# Notes on a minibinder for thioredoxin domain-containing protein 9

The target is thioredoxin domain-containing protein 9, from a bony vertebrate. The site spans two helical stretches, with aromatic and charged side chains, and the neighboring loops and strands.

Target sequence: MAADTPVDILQKVLENEILQSAKVVEEHLDAEIQKLDQMDEDELEHLKQRRLEALRKSQQQKQEWLSKGHGEYREIPSERDFFQEVKESKNVVCHFYRDTTFRCQIMDKHLTVLAKKHIETKFLKLNAEKSPFLCERLRIKVIPTLALIKDGKTQDYVVGFTDLGNTDDFTTETLEWRLGCADVINYSGNLMDPPFQSQKKYGTSFTKLDKKTIRGKIYDSDSDDD

Starting binder, 84 residues: MPDPRRIFDFRAFLALTEDMDEEAVIQRIEQLLSEVPEGSSDDSDDLPADNLSDARLMALFFLEKSSNPSFRRRLLEILRRLAQ

Backbone model:
């Protein structure tokens, strides 16, 4: 720091610019602090009260669902009981199953997982052979079928595995997406981005053709012109 | 999207039937059946096919709930008529 000539001149110019900017920044910070002080006890108390009330309502809602038998995947013993089960709950998913149909066991596995995840929805199974009246009225002709019910009214049906990629190997996420499309669960994903659509990775399921090689269609088999 | 005939309102059904006595049930079923045009098919996608399905469901619902032999007999007679 011997010569205050070039460095000192720059330092004084920067120091003066910094002092002018520091005054503007200090005035802005003082205004921000004053706003925080004005948003102090009353606003913080209102926010706290709102958060406590939201937590209380959420806990009460969870207890209501648990008391109605949500949170587990249950078989109901007769179609007569089905009417009460549907009346009590806003969202109901009912699997119409048959003991002799192996695909129903595949569905059971996925629904067991989803019932624990989506406690806002009641997940039931009902033996189709013991439910001739419901099967006739709802026109259940394919097993498995899920009846999707909202506010006591049938909303949609998942018939077989057609909407699940028409495969026995569909994922729980695919079924979850399908139920979200019918608005019978609180779906947290993107409904416009089905999980199985990005699974078009190179694989052995369904007809895989190398469209790129076919795009070259006249000359080339499976090679790029590289 | 389901076939509109596969749409069923369970809450409306229970609310309708909650306070019905046995005679009111029979009269309601007969009313549903009287609103079906003669020669109507239950394979139809018309309004009359819904009334037939609803009448059948109501008869079956009360048949499972009631132990009164006279009432059950009336319901069975209706169901036999609907099967033809």
């Amino acid at each position: 720091m011997a010569a205050d000539t070039p460095v000192d001149i720059l330092q004084k110019v920067l120091e003066n610019e910094i002092l002018q900017s520091a005054k503007v920044v200090e005035e802005h910070l003082d205004a921000e602090i004053q706003k925080l002080d004005q948003m102090d006890e009353d606003e913080l108390e209102h926010l706290k009260q709102r958060r406590l009330e939201a937590l209380r309502k959420s806990q009460q809602q969870k207890q209501e669902w648990l008391s109605k038998g949500h949170g587990e995947y249950r078989e109901i013993p007769s179609e007569r009981d089905f009417f009460q089960e549907v009346k009590e709950s806003k969202n109901v998913v009912c699997h119409f199953y048959r003991d002799t149909t192996f695909r129903c066991q595949i569905m059971d596995k996925h629904l067991t997982v989803l019932a624990k995840k989506h406690i806002e929805t009641k997940f039931l199974k009902l033996n189709a052979e013991k439910s001739p009246f419901l099967c006739e009225r709802l026109r259940i002709k394919v097993i498995p079928t899920l009846a999707l019910i909202k506010d006591g009214k049938t909303q949609d049906y998942v018939v077989g595995f057609t909407d699940l990629g028409n495969t026995d190997d569909f994922t729980t996420e695919t079924l979850e997406w399908r139920l979200g499309c019918a608005d019978v669960i609180n779906y947290s994903g993107n409904l416009m981005d089905p999980p199985f659509q990005s699974q078009k990775k190179y694989g052995t399921s369904f007809t895989k053709l190398d469209k790129k090689t076919i795009r070259g269609k006249i000359y080339d088999s499976d090679s790029d012109d590289d | 999207m389901p076939d509109p005939r596969r749409i069923f309102d369970f809450r409306a059904f229970l609310a309708l039937t909650e306070d019905m006595d046995e005679e009111a049930v029979i009269q309601r079923i007969e009313q549903l059946l009287s609103e079906v045009p003669e020669g109507s098919s239950d394979d139809s996608d018309d309004l009359p096919a819904d009334n037939l399905s609803d009448a059948r469901l109501m008869a079956l619902f009360f048949l499972e709930k009631s132990s009164n032999p006279s009432f059950r007999r009336r319901l069975l007679e209706i169901l036999r008529r609907l099967a033809q």

Every structure and binding outcome here is computed rather than measured. Each variant is made from the current lead, initially the starting binder, and compared with it.

## Helix 1 and the N-terminal loop

The first variant is F10->L/R11->Y. Binder F10 sits among target F82, F83, V86, L134, L138 and G152, while binder R11 hydrogen-bonds to the backbone of target K87 and S89. Versus the current lead, this variant is predicted to be by far the weaker binder. It has no reliable placement on the target, so contacts cannot explain the loss, and neither change can be singled out.

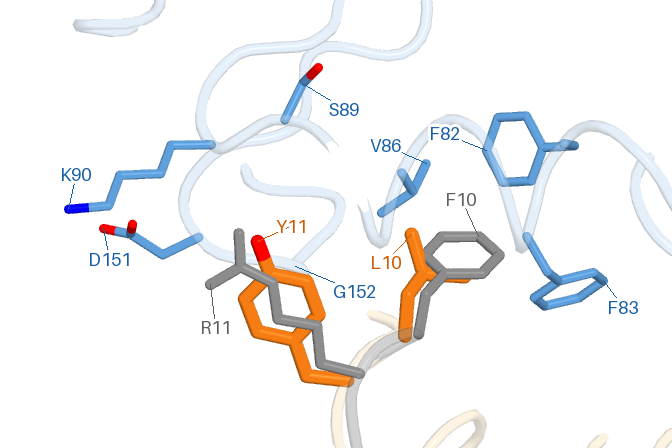
F10->L/R11->Y near target F82, F83, V86 and S89, with old side chains gray, new ones orange and target residues blue. Here and below, any dashes link polar atoms that lie close in one sampled model; some don't hold up in repeat predictions, and the text doesn't count them.

R5->D/F10->S alters the same phenylalanine along with binder R5, which lies against the like-charged target R139 and makes a backbone hydrogen bond to target R137. My prediction is that the pair weakens binding. D5 only grazes target R139. S10 hydrogen-bonds to target G152 but keeps only F83 of the hydrophobic pocket. An underfilled pocket is a plausible cause, though D5 may contribute.

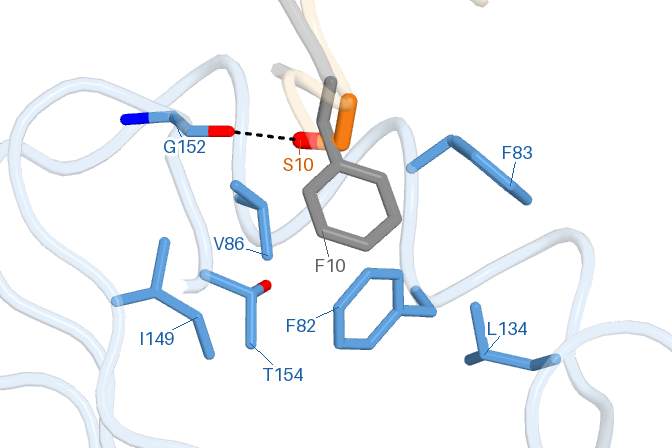
F10->S amid target F82, F83, V86, L134 and G152.

## The N-terminal loop and helix 3

In F8->T/D54->Y, the old F8 rests on target F83 and R137, and the old D54 forms a salt bridge with that same arginine. Here the changes sharply lower predicted binding. The binder's position becomes too uncertain to read new contacts. Removing both packing and charge pairing around target R137 may be responsible, but the effects cannot be separated.

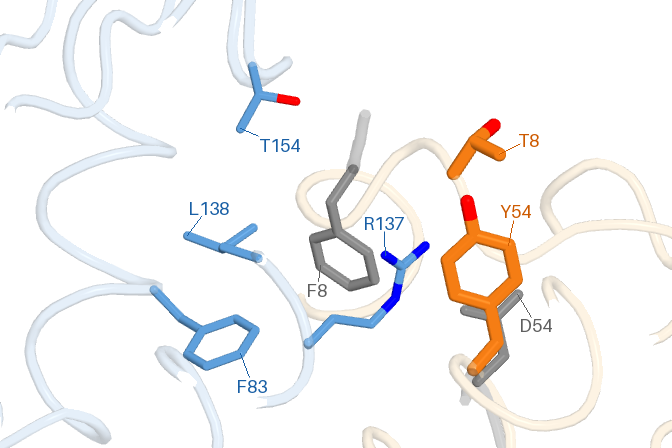
F8->T/D54->Y laid onto the earlier design's pose, beside target F83, R137, L138 and T154.

I7->E/L60->Y replaces an isoleucine touching target K153 and a leucine touching target F133. In silico, this should raise affinity for the target by a large margin, and the variant becomes the current lead. Y60 keeps target F133 and reaches E79, while E7 leaves target K153 but retains the backbone hydrogen bond to R137. Binder F8 gains packing against target L138, as do binder S53 and R56 against target E136. A larger ring with a polar tip may suit this partly aromatic, partly charged surface, although neither change is tested alone.

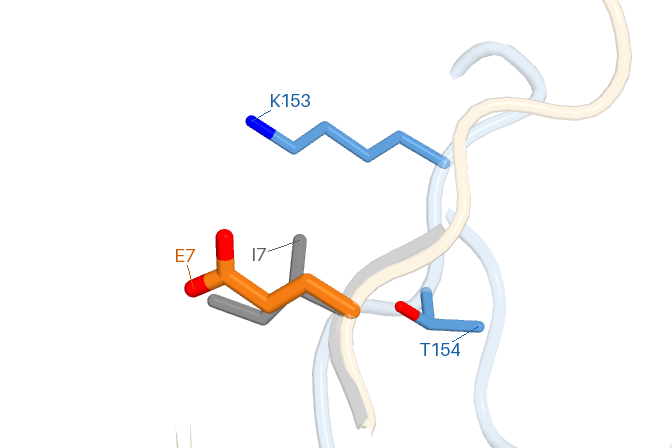
I7->E beside target K153 and T154.

## Helix 1 around target F83

F10->T changes only the residue in the target pocket lined by F82, F83, V86, L134 and L138. If tested, it is expected to come out behind the current lead. T10 keeps target F83 and V86 and hydrogen-bonds to G152, but loses F82, L134 and L138. A small polar side chain probably cannot replace the ring's buried surface, which also fits the serine variant.

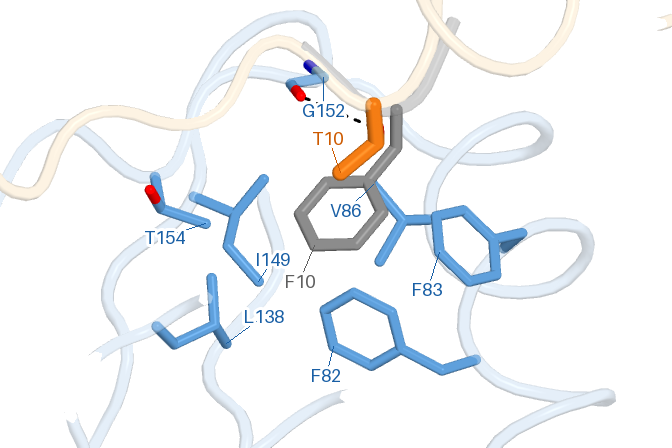
F10->T amid target F82, F83, V86, L138 and G152.

F13->H swaps a ring that leans on target F83. The variant is probably a weaker binder than the current lead, going by the prediction. H13 still touches F83, so the contacts do not explain the drop. Histidine's smaller, more polar ring may cover that hydrophobic surface less well.

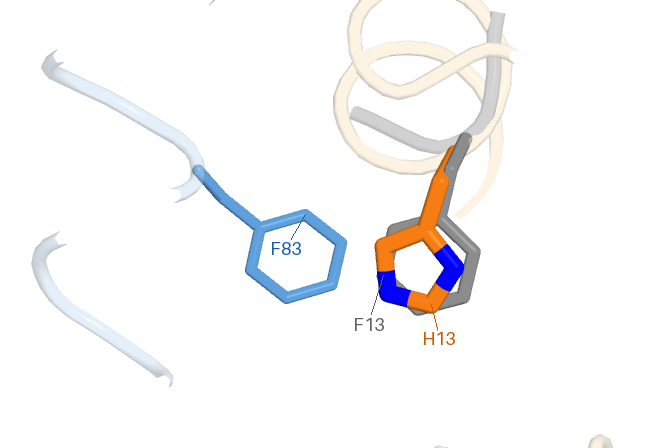
F13->H next to target F83.

L14->M alters a leucine lying against target F83 and K87. My expectation is that it leaves binding about unchanged, and L14 stays. M14 keeps both partners, although binder F8 loses touch with target F83. Either aliphatic side chain seems adequate here.

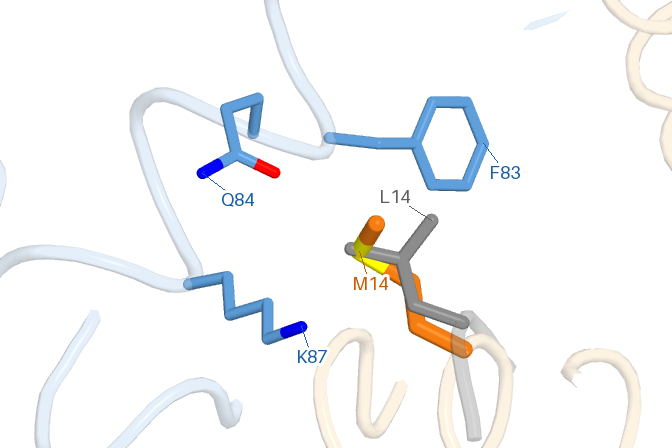
L14->M near target F83, Q84 and K87.

## The central loop and the helical face

L47->F changes a loop residue with no consistent target contact. Here the change raises predicted binding, and F47 joins the current lead. The ring meets target E136, R139 and K141, while binder M1 picks up target D156 and Y157. The gain may come from laying a broad ring against the carbon stems of those charged side chains.

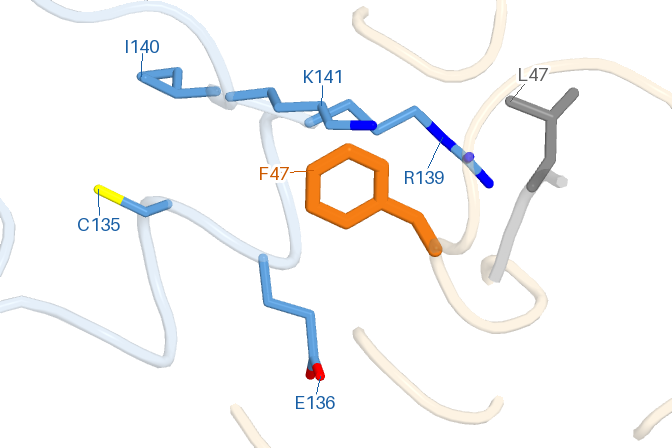
L47->F near target E136, R139 and K141, with the old binder laid onto the new pose.

L57->F enlarges a helix 3 residue nestled against target F83, F133 and R137. In silico, affinity should fall. F57 keeps those partners and adds target L134, while binder S53 loses target R137. Hydrogen bonds also appear elsewhere, so the contacts give no clear explanation. The ring may crowd a space that leucine already fills.

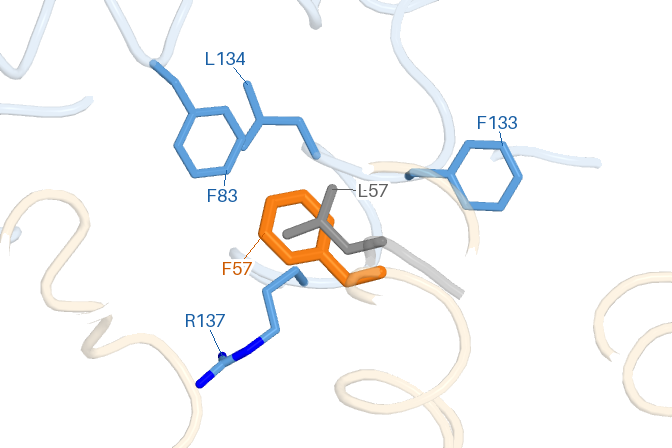
L57->F among target F83, F133, L134 and R137.

F13->Y adds a hydroxyl to the helix 1 ring resting on target F83. In a test, it is predicted to trail the current lead. Y13 still meets F83, and binder M1 loses target D156 and Y157. The local contacts reveal no cause, but tyrosine and histidine together suggest that polarity is unwelcome at this position.

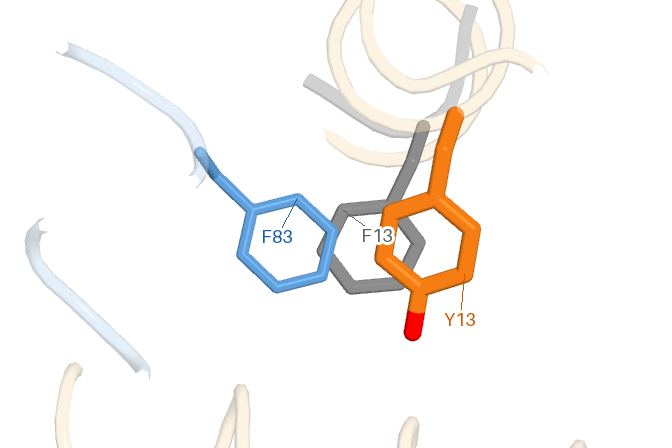
F13->Y next to target F83.

R5->E/L57->M changes the arginine beside target R137 and R139 and the leucine against target F83, F133 and R137. I expect the pair to weaken binding. M57 keeps the leucine's partners, and E5 stays against target R139 but loses the backbone hydrogen bond to R137. Binder D50 gains a salt bridge to target R137, while binder M1 and D54 lose packing. Reversing the charge near target R139 looks attractive, yet E5 forms no salt bridge. Either change could account for the result.

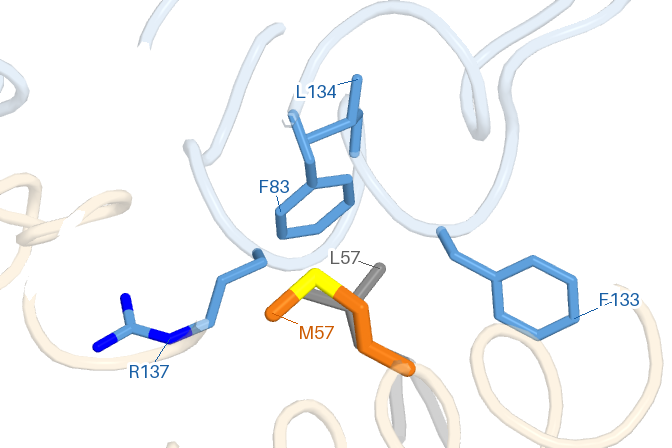
L57->M among target F83, F133, L134 and R137.

## The binder loops along the target's loops and strands

E7->Y replaces a residue whose link to target R137 is a backbone hydrogen bond. Here modelled binding holds roughly steady, and E7 is retained. Y7 preserves that bond and touches target K153. The glutamate side chain therefore seems dispensable, which hints, without proving it, that Y60 drives the earlier paired gain.

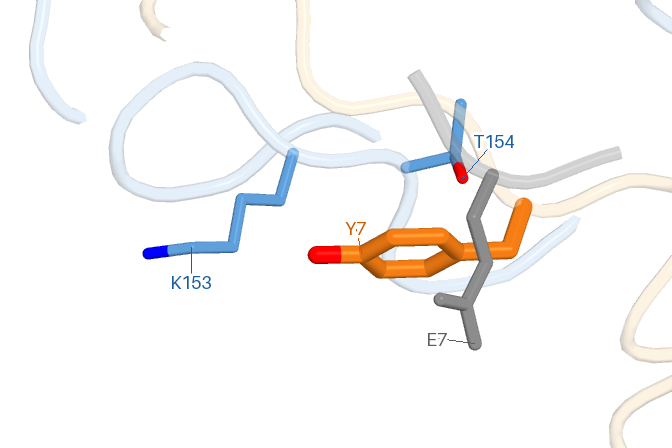
E7->Y beside target K153 and T154.

P2->I alters a residue near the binder's N terminus that has no lasting contact with the target. Computed affinity should stay about where it is, so P2 remains. I2 lies along target T154, Q155, D156 and Y157, while binder M1 gives up D156 and Y157. One hydrophobic residue may simply be taking over from its neighbor.

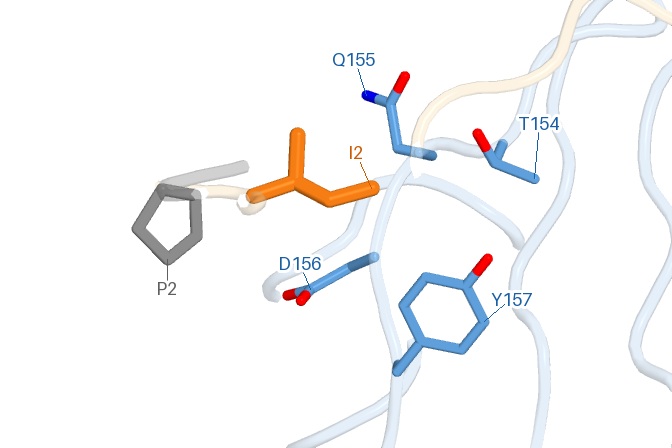
P2->I along target T154, Q155, D156 and Y157.

F8->M replaces the ring that contacts target F83 and R137, at a position whose backbone bonds to target T154. If tested, this variant is expected to fall behind the current lead. M8 keeps the backbone bonds and touches target R137 and L138, but not F83. Binder R6 loses its hydrogen bond to target T154, and binder D54 its packing against R137. Since the F8 contact with F83 also disappears in L14->M at no clear predicted cost, the ring may matter more for organizing its surroundings.

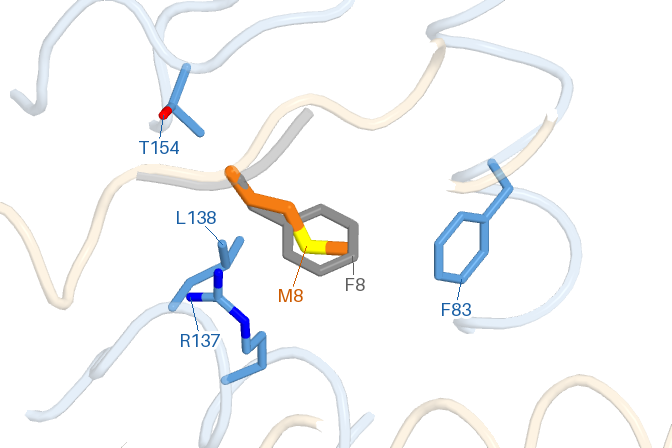
F8->M near target F83, R137, L138 and T154.

D50->N neutralizes a central loop residue that forms a salt bridge with target R139. Versus the current lead, it is predicted to be the stronger binder, and it is carried forward. N50 hydrogen-bonds to target R139 and rests against R137, while binder A49 gains a backbone hydrogen bond to R139. The neutral amide may let this acidic loop settle more comfortably against the arginines, outweighing the lost salt bridge.

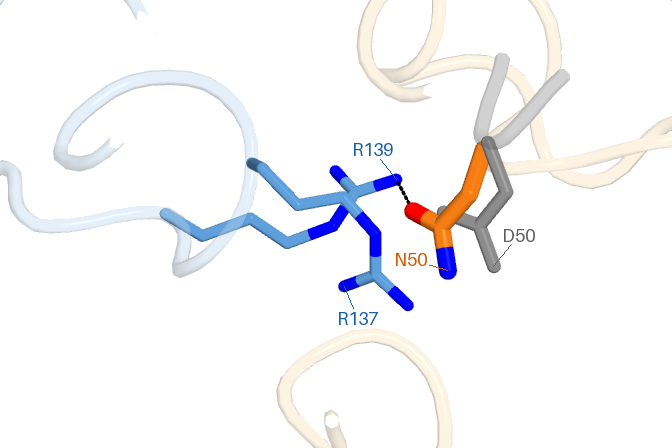
D50->N beside target R137 and R139.

## The whole interface

The best design overall carries I7->E/L47->F/D50->N/L60->Y. It is predicted to bind far better than the starting binder, and its interface is modelled with confidence.

Final sequence: MPDPRREFDFRAFLALTEDMDEEAVIQRIEQLLSEVPEGSSDDSDDFPANNLSDARLMAYFFLEKSSNPSFRRRLLEILRRLAQ

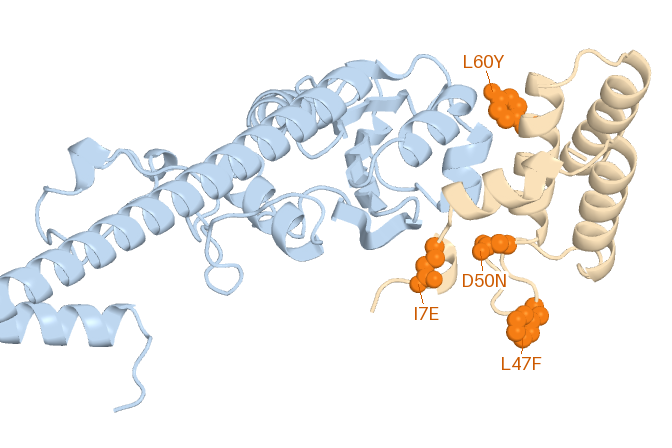
The final complex, with the target pale blue, the binder pale orange and side chains that differ from the start as orange spheres.

The predictions favor a hydrophobic center around target F83. Binder F10 fills the adjoining pocket, and phenylalanine is also preferred at binder positions 8 and 13. Position 14 accepts leucine or methionine, while position 57 does better with leucine than with a ring. Binder Y60, against target E79 and F133, is favored in combination with E7, though position 7 takes tyrosine about equally well and position 2 tolerates isoleucine.

Along target E136, R137 and R139, the predictions favor a neutral amide at binder position 50 and phenylalanine at 47, although F47 is no longer among the steady contacts in the final complex. Binder D43, D54 and R56 supply salt bridges there, to target R139, R137 and E136 respectively, but none is tested alone.

The changes to avoid, on these predictions, are small polar residues at binder position 10, polar rings at 13, methionine at 8 and aromatic bulk at 57. Acidic residues at position 5, leucine at 10, threonine at 8 and tyrosine at 11 or 54 also call for caution, though each appears only as half of an unfavorable pair.